Q: The target is SH3 domain-binding glutamic acid-rich-like protein 3: MSGLRVYSTSVTGSREIKSQQSEVTRILDGKRIQYQLVDISQDNALRDEMRTLAGNPKATPPQIVNGDHYCGDYELFVEAVEQNTLQEFLKLA

The starting antibody Fv, numbered sequentially along each chain, is: VH: EVQLQQSGPELVKPGASVKVSCKASGYTNENAFVYWVKQNHGESLEWIAYIHVKSGVKFYNQKFQGKATVTLDKSSSTAFMHLNSLTSEDSAVYYCARIDEYFNFWGQGTLVTVSA VL: QAVVTQESALTTSPGETVTLTCRSSTGAVTERNGPNWVQEKPDHLFSGLIGVTNTRNPGVPARFSGSLTGDKAVLTITGAQTEDEAIYFCALIHRRSYVFGGGTKLTVL

Predicted complex (target, then binder):
């Protein structure tokens, strides 16, 4: 069972955040990769969890983790797609 | 205002271990990371590890994996870094820094001298 | 490997405005890098100045300000004072941790 989670927010004024999290989910959906979408706007504890896993007290969505392993943010995700290393990036073996 | 008080200087022999403490006082944000940083003789700064105060989540610089161990005692608001199997290359000033989404607070540093 | 680059040395005079820069080898410095600034005075005395981009630590004089300008993080000292003579480090988050610049030695003559 995959522990893959994408931290996102349904409430943001940032066009950049909206665009980036949509691109992440669109690519994952297109590749039929299963994940849990975690909406941090529902609870500050979820935002704190995302920032803790990222090791960045100012981290913003999207953030991708698999279980206890931090995979990366949008920039690292896109890099992994472009380099055809997405499976390694997501820790899917 | 947050203040970080580190333990005093250490003079030790090769092969020994040291445990450096970092006590936070004043207002403290539990969603902070306590970083441990080494300052080498050439004055460069190198992060060693961090521990998240609320969750206890730790992350280590690969270079210091096996050398350093970080822990936190929430009841005393004190972070610790244990350095093992010391050599002369470990002689440095070691800092703790408490970094949250707003501020970065630094301890006064702990001089560790490894001398035969 | 991310490299954080700062001027090695700058000289200014009391009352002048001086600007220190902080660049990343991986691209433009943005809020995602969580730029922060630390002052080191003689004998390894470290003091946090700017915690995130432009947020002054409590007690830091208003002459210190942080910003993002061009592709870099910037520390500006408006009306430098002799006690501002120090080494200034910036740090940027890359991947999951802070990476420190080499520091800028500021001389105030």
């Amino acid at each position: 069972m995959s522990g893959l989670r994408v931290y996102s927010t349904s409430v943001t004024g940032s066009r950049e955040i909206k665009s980036q999290q949509s691109e992440v989910t669109r690519i994952l959906d297109g590749k039929r990769i299963q994940y849990q979408l975690v909406d941090i706007s529902q609870d500050n504890a979820l935002r704190d969890e995302m920032r803790t896993l990222a090791g960045n007290p100012k981290a913003t969505p999207p953030q991708i983790v698999n279980g206890d392993h931090y995979c990366g943010d949008y920039e690292l995700f896109v890099e992994a797609v472009e380099q055809n290393t997405l499976q390694e990036f997501l820790k899917l073996a | 205002e947050v203040q970080l008080q580190q333990s005093g200087p250490e003079l030790v022999k090769p092969g020994a271990s040291v445990k450096v403490s970092c006590k936070a006082s004043g207002y403290t944000n539990e969603n902070a990371f306590v970083y441990w940083v080494k300052q080498n003789h050439g004055e460069s700064l190198e992060w060693i590890a961090y521990i998240h105060v609320k969750s206890g989540v730790k992350f280590y610089n690969q270079k210091f994996q096996g050398k350093a161990t970080v822990t936190l005692d929430k009841s005393s608001s004190t972070a610790f870094m244990h350095l093992n199997s010391l050599t002369s290359e470990d002689s440095a000033v070691y800092y703790c820094a408490r970094i949250d989404e707003y501020f970065n607070f630094w301890g006064q540093g702990t001089l560790v001298t490894v001398s035969a | 490997q991310a490299v954080v680059t700062q001027e090695s040395a700058l000289t200014t005079s009391p009352g002048e405005t001086v600007t220190l820069t902080c660049r990343s080898s991986t691209g433009a410095v943005t809020e995602r890098n969580g730029p922060n600034w630390v002052q080191e005075k003689p004998d390894h005395l470290f003091s946090g100045l700017i915690g995130v981009t432009n947020t002054r630590n409590p007690g830091v004089p208003a002459r210190f300000s942080g910003s993002l300008t061009g592709d870099k993080a910037v520390l500006t000292i408006t009306g430098a004072q002799t006690e501002d003579e120090a080494i200034y480090f910036c740090a940027l988050i890359h991947r999951r941790s802070y990476v420190f610049g080499g520091g800028t030695k500021l001389t105030v003559l």

A: All structures and outcomes here are computed predictions, with nothing measured in a lab.

Q: Is the heavy-chain Glu101 to Phe mutant expected to bind less well than the starting design?

A: Yes, far weaker binding is predicted. In CDR-H3, Glu101 forms a salt bridge with target Arg51 and rests against target Pro57 and Lys58. The mutant cannot be placed reliably on the target, but a bulky, uncharged ring is probably a poor substitute for an acid beside this basic patch.

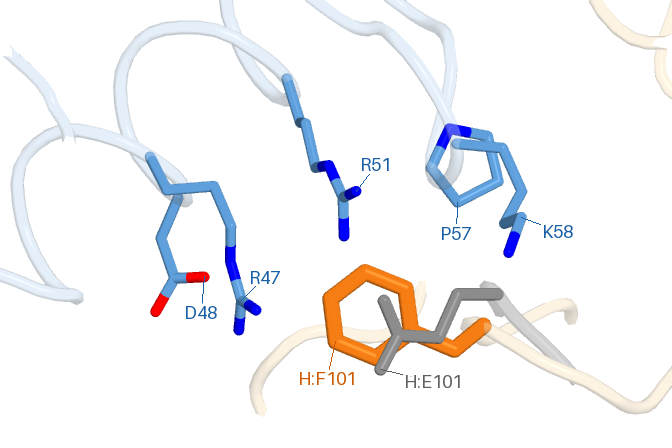
Heavy-chain Glu101 to Phe is overlaid on the earlier pose near target Arg47, Arg51 and Lys58, with the old side chain gray, the new one orange and target residues blue. Here and below, any dashes link polar atoms that lie close in one sampled model; the text follows the consensus of the predictions, so the two can differ.

Q: What verdict would you give heavy-chain Tyr50 to Phe with heavy-chain Glu101 to Asn?

A: Very unfavourable; predicted binding falls steeply. Tyr50, in CDR-H2, lies against target Gly55, and Phe keeps its ring without the hydroxyl. Asn101 is polar but cannot form the salt bridge to target Arg51. The lost charge is a likely cause, though the changes are not separated and the new contacts are uncertain.

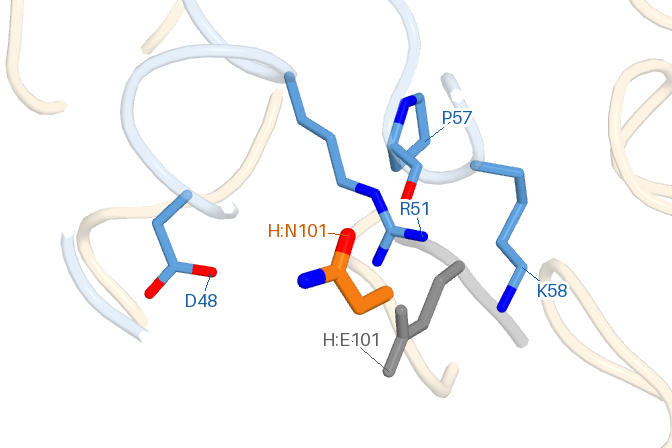
Heavy-chain Glu101 to Asn is shown with target Asp48, Arg51, Pro57 and Lys58.

Q: Does the heavy-chain Glu101 to Val mutant still hold onto the target as well as before?

A: No, it is predicted to hold on less well, with no dependable binding geometry. Val is short and cannot pair with target Arg51. Aromatic, polar and aliphatic replacements all lose ground, which suggests that the negative charge matters.

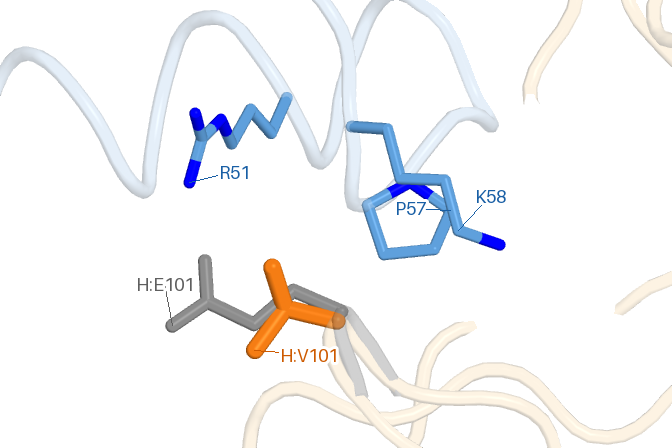
Heavy-chain Glu101 to Val appears beside target Arg51, Pro57 and Lys58.

Q: Does light-chain Ile93 to Asp leave affinity intact?

A: No, predicted affinity drops sharply. Ile93, in CDR-L3, nestles against Asn56 in a target loop. Where Asp would sit is unclear, but it offers less nonpolar surface, and burying its charge there could be costly.

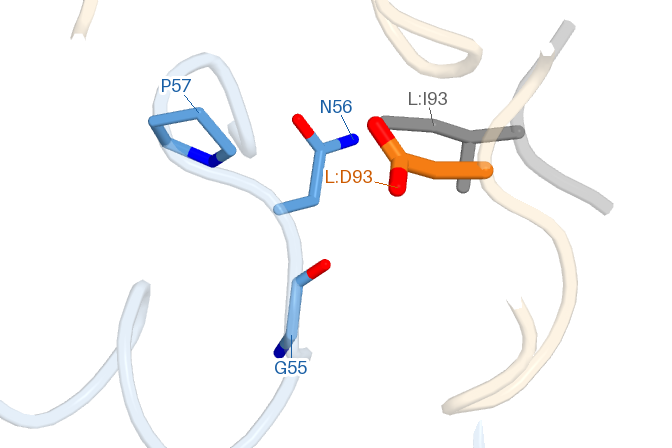
Light-chain Ile93 to Asp is shown with target Gly55, Asn56 and Pro57.

Q: Is heavy-chain Phe33 to Ala with light-chain Val52 to Tyr expected to bind less well than the best design so far?

A: Yes, weaker binding is predicted. Phe33, in CDR-H1, covers target Thr52, Gly55 and Pro57, while Val52, in CDR-L2, meets target Lys58. Ala may leave a gap and Tyr may crowd its neighbours, but the mutant's placement is uncertain and neither change can be blamed alone.

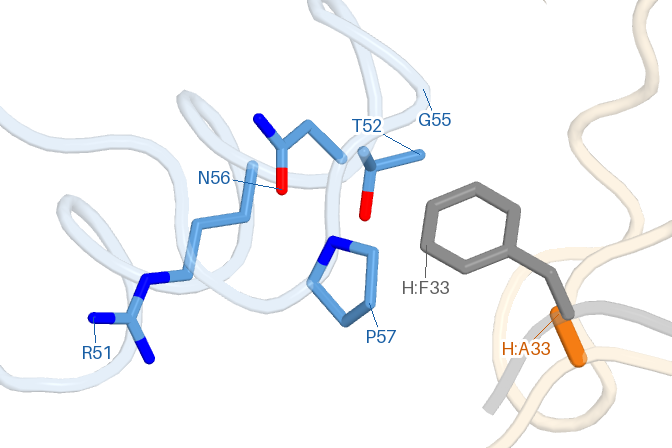
Heavy-chain Phe33 to Ala is overlaid on the earlier pose near target Thr52, Gly55 and Pro57.

Q: What is your verdict on heavy-chain Glu101 to Phe with light-chain Arg32 to His?

A: Strongly unfavourable; computed binding goes far down. Arg32, in CDR-L1, forms a salt bridge with target Glu75, a hydrogen bond to target Gln20 and a backbone hydrogen bond to target Asn56. His is shorter and mostly neutral, and its contacts are unresolved. Since Phe101 alone already does great damage, the effect of His remains unknown.

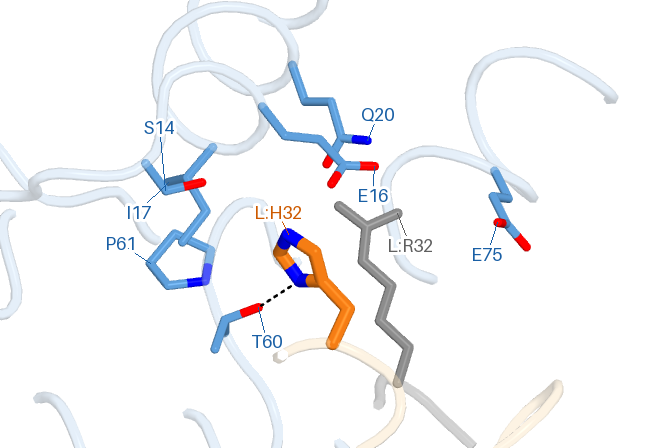
Light-chain Arg32 to His appears with target Glu16, Gln20, Thr60 and Glu75.

Q: Does the light-chain Arg96 to Met mutant keep its hold on the target?

A: No, its predicted hold is weaker. Arg96, in CDR-L3, donates a hydrogen bond to the backbone of target Leu53 and leans on target Tyr70. No trustworthy arrangement emerges for Met, which keeps much of the length but lacks the charged, hydrogen-bonding tip, a plausible reason for the loss.

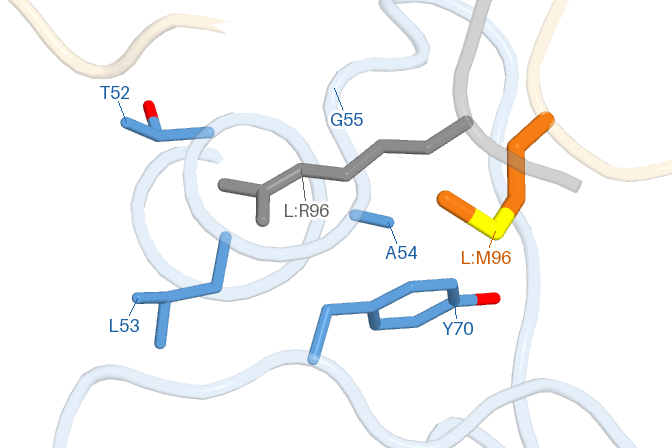
Light-chain Arg96 to Met is shown with target Leu53, Ala54 and Tyr70.

Q: Is affinity intact after heavy-chain His52 to Ile?

A: No, modelled affinity drops. His52, in CDR-H2, sits against Thr52 on a target helix. A flat, polar ring may suit that threonine better than a branched hydrocarbon, although Ile cannot be located with confidence.

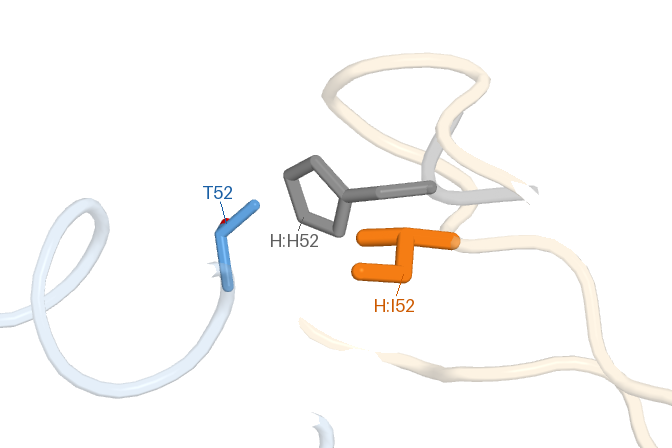
Heavy-chain His52 to Ile appears beside target Thr52.

Q: Is weaker binding predicted for heavy-chain Asp100 to Gly with light-chain Arg96 to Tyr?

A: No, comparable binding is expected. Heavy-chain position 100 only grazes target Pro57 either way. Tyr96 keeps the contact with target Tyr70, adds target Leu76, and hydrogen bonds to the target backbone at Cys71 instead of Leu53. The binder shifts, bringing light-chain Arg32 against target Thr60 and light-chain Arg95 into a salt bridge with target Glu79. Gains and losses seem to balance, and the starting design remains the best so far.

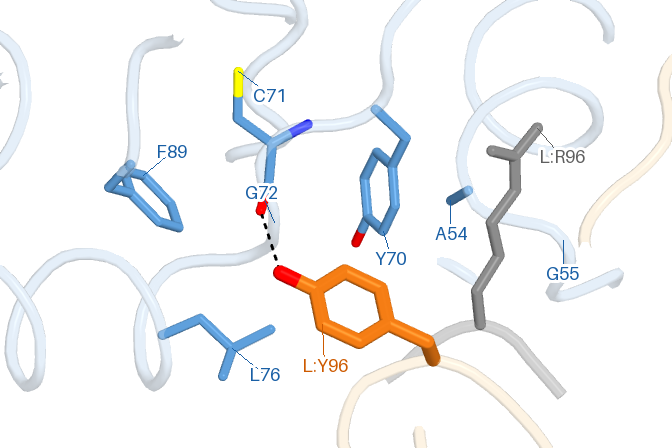
Light-chain Arg96 to Tyr is shown with target Tyr70, Cys71 and Leu76.

Q: How would you judge Arg95 to Trp with Arg96 to Glu, both light-chain changes?

A: Very unfavourable; predicted binding is much lower. Arg95 only skims target Ala54, Tyr70 and Leu76, whereas Arg96 gives target Leu53 a hydrogen bond that Glu cannot donate. The new interface is undetermined, but turning this loop from positive to negative near target Glu75 and Glu79 may cause repulsion.

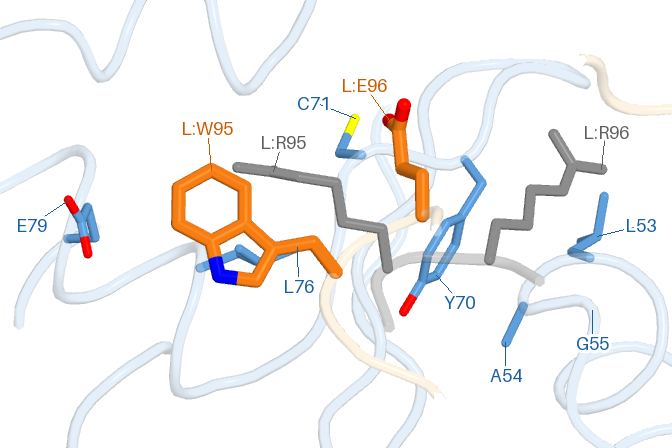
Light-chain Arg95 to Trp and Arg96 to Glu appear with target Leu53, Tyr70, Leu76 and Glu79.

Q: With heavy-chain Asn104 to Thr and light-chain Pro35 to Ala, does the binder hold on as well as before?

A: Yes, and it is predicted to hold even better, so both changes carry forward. Neither position, in CDR-H3 and CDR-L1 respectively, makes lasting contact with the target before or after. Elsewhere, light-chain Arg96 gains contact with target Ala54. The loops may settle differently, but the contacts do not reveal which change helps.

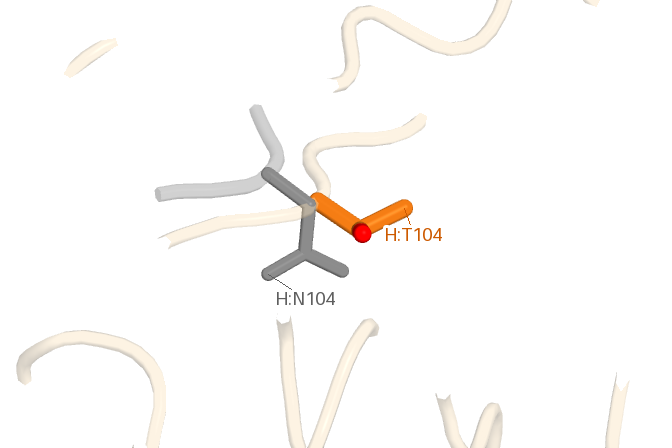
Heavy-chain Asn104 to Thr is shown with no target residue close enough to draw.

Q: Does adding light-chain Tyr98 to Leu leave that design's affinity intact?

A: Predicted affinity actually increases, making this the best design so far. The change trades an aromatic CDR-L3 side chain for a smaller aliphatic one. Neither engages the target steadily, so the contacts do not explain the gain.

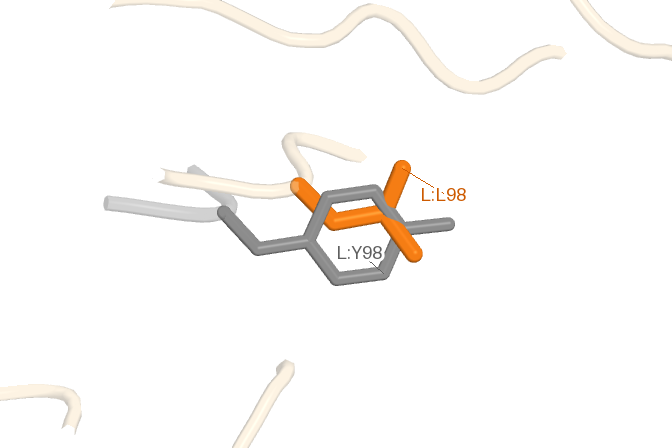
Light-chain Tyr98 to Leu is shown with no target residue within drawing range.

Q: Is the heavy-chain pair Phe33 to Leu and Tyr35 to Lys predicted to weaken binding?

A: No, similar binding is expected, and the pair is not kept. Phe33 now lies across target Gly55, Asn56 and Pro57; Leu meets target Thr52 instead as the binder shifts. Lys35 loses Tyr's faint touch on target Gly55. Heavy-chain Asn31 trades its contacts with target Asp48 for hydrogen bonds to that residue's backbone and to target Thr52, while heavy-chain His52 loses its own bond to that threonine. The rearrangement may offset the missing rings.

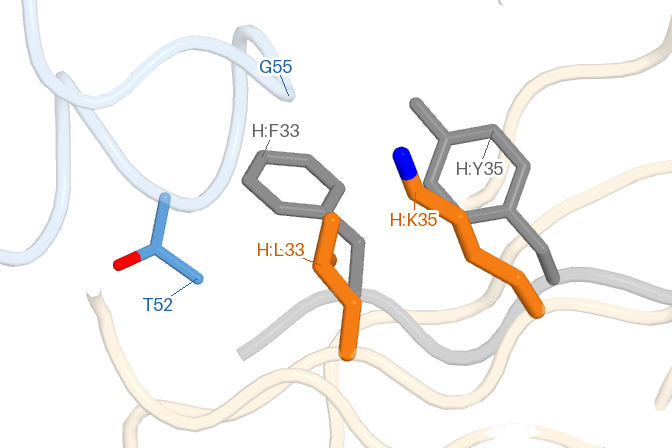
Heavy-chain Phe33 to Leu and Tyr35 to Lys appear near target Thr52 and Gly55, with the old binder overlaid on the new pose.

Q: What verdict would you give heavy-chain Asp100 to Glu with light-chain Val52 to Met?

A: Highly unfavourable; modelled binding plunges. Glu100 only brushes target Pro57, as Asp does, and Met52 reaches that proline while keeping target Lys58. However, heavy-chain Glu101 loses a salt bridge to target Arg47, and close contact lapses between heavy-chain Asn31 and target Asp48, and between light-chain Ile93 and target Pro57. One or both longer side chains may unsettle the surrounding fit.

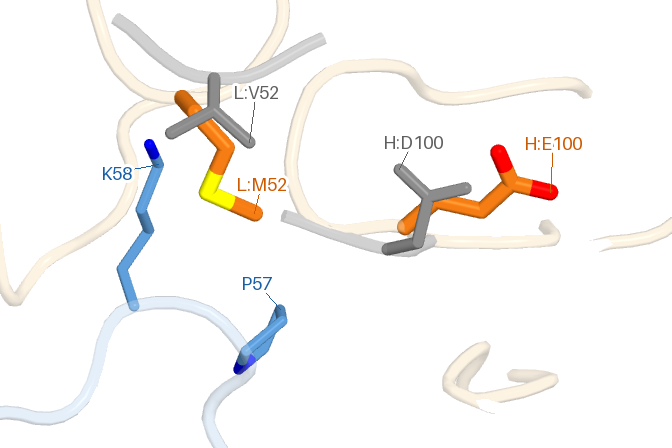
Light-chain Val52 to Met and heavy-chain Asp100 to Glu are shown with target Pro57 and Lys58.

Q: Does a mutant with heavy-chain Ser55 to Arg and light-chain Thr53 to Ser hold on as well as the best design so far?

A: Yes, its predicted hold is better still, and both changes are kept. In CDR-H2, Ser55 hardly reaches target Thr52, whereas Arg lies along target Thr52 and Glu49 and forms a salt bridge with the latter. In CDR-L2, Ser53 hydrogen bonds to target Lys58, where Thr has no stable contact. Either new interaction could contribute.

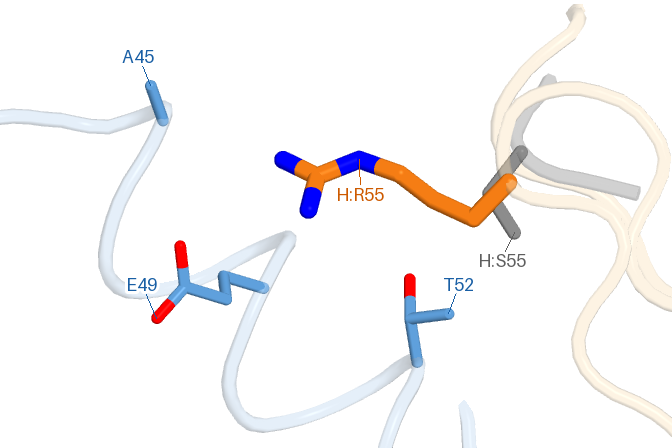
Heavy-chain Ser55 to Arg appears with target Ala45, Glu49 and Thr52.

Q: Does light-chain Arg96 to Val preserve affinity?

A: No, computed affinity drops a long way. Arg96 now rests against target Ala54 and Tyr70, and Val keeps only the tyrosine. Light-chain Arg95 gains a salt bridge to target Asp73, but heavy-chain Arg55 loses its bridge to target Glu49. Taken with Met, Tyr and Glu at this position, the result suggests a preference for a long side chain with a hydrogen-bond donor.

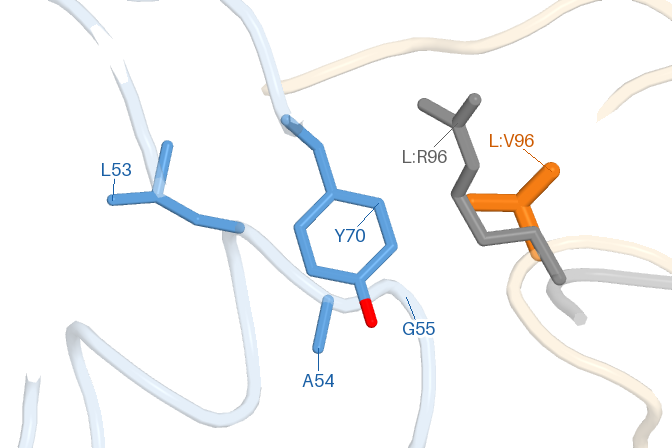
Light-chain Arg96 to Val is shown with target Leu53, Ala54, Gly55 and Tyr70.

Q: Which design is best overall?

A: It combines heavy-chain Ser55 to Arg and Asn104 to Thr with light-chain Pro35 to Ala, Thr53 to Ser and Tyr98 to Leu. It is predicted to bind far better than the start, and its sequence is: VH: EVQLQQSGPELVKPGASVKVSCKASGYTNENAFVYWVKQNHGESLEWIAYIHVKRGVKFYNQKFQGKATVTLDKSSSTAFMHLNSLTSEDSAVYYCARIDEYFTFWGQGTLVTVSA VL: QAVVTQESALTTSPGETVTLTCRSSTGAVTERNGANWVQEKPDHLFSGLIGVSNTRNPGVPARFSGSLTGDKAVLTITGAQTEDEAIYFCALIHRRSLVFGGGTKLTVL

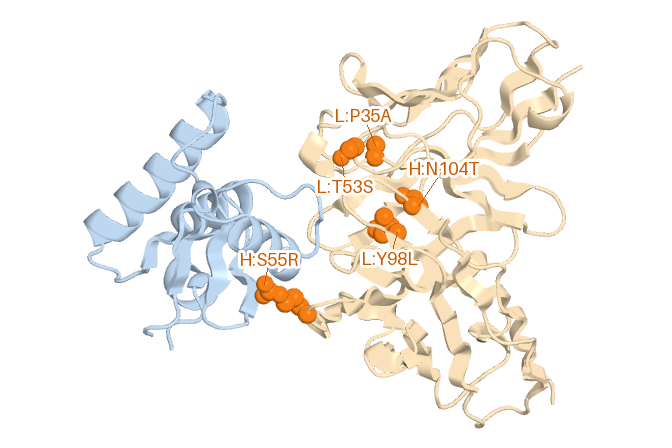
The final complex shows the target in pale blue and the binder in pale orange, with side chains that differ from the start as orange spheres.

Q: What does this target want from a binder?

A: The predictions favour complementary charges around a snug, uncharged centre. In the final model, heavy-chain Glu101 pairs with target Arg47 and Arg51, heavy-chain Arg55 with target Glu49, and light-chain Arg32 and Arg95 with target Glu16 and Glu75 respectively.

The target loop from Gly55 to Lys58 is covered by the rings of heavy-chain Phe33 and Tyr50 and the branched side chains of light-chain Ile93 and Val52. Polar groups supply hydrogen bonds: heavy-chain Asn31 to target Asp48, heavy-chain His52 to target Thr52, and light-chain Ser53 to target Lys58. Against target Tyr70, light-chain position 96 favours Arg, with Tyr tolerated in one paired change. Away from direct contact, the predictions favour light-chain Leu98, and heavy-chain Thr104 together with light-chain Ala35.

They argue against removing the acid at heavy-chain 101, putting Ile at heavy-chain 52, placing Asp at light-chain 93, or using Met or Val at light-chain 96. Larger residues at light-chain 52 also look unfavourable, though that evidence comes only from paired changes.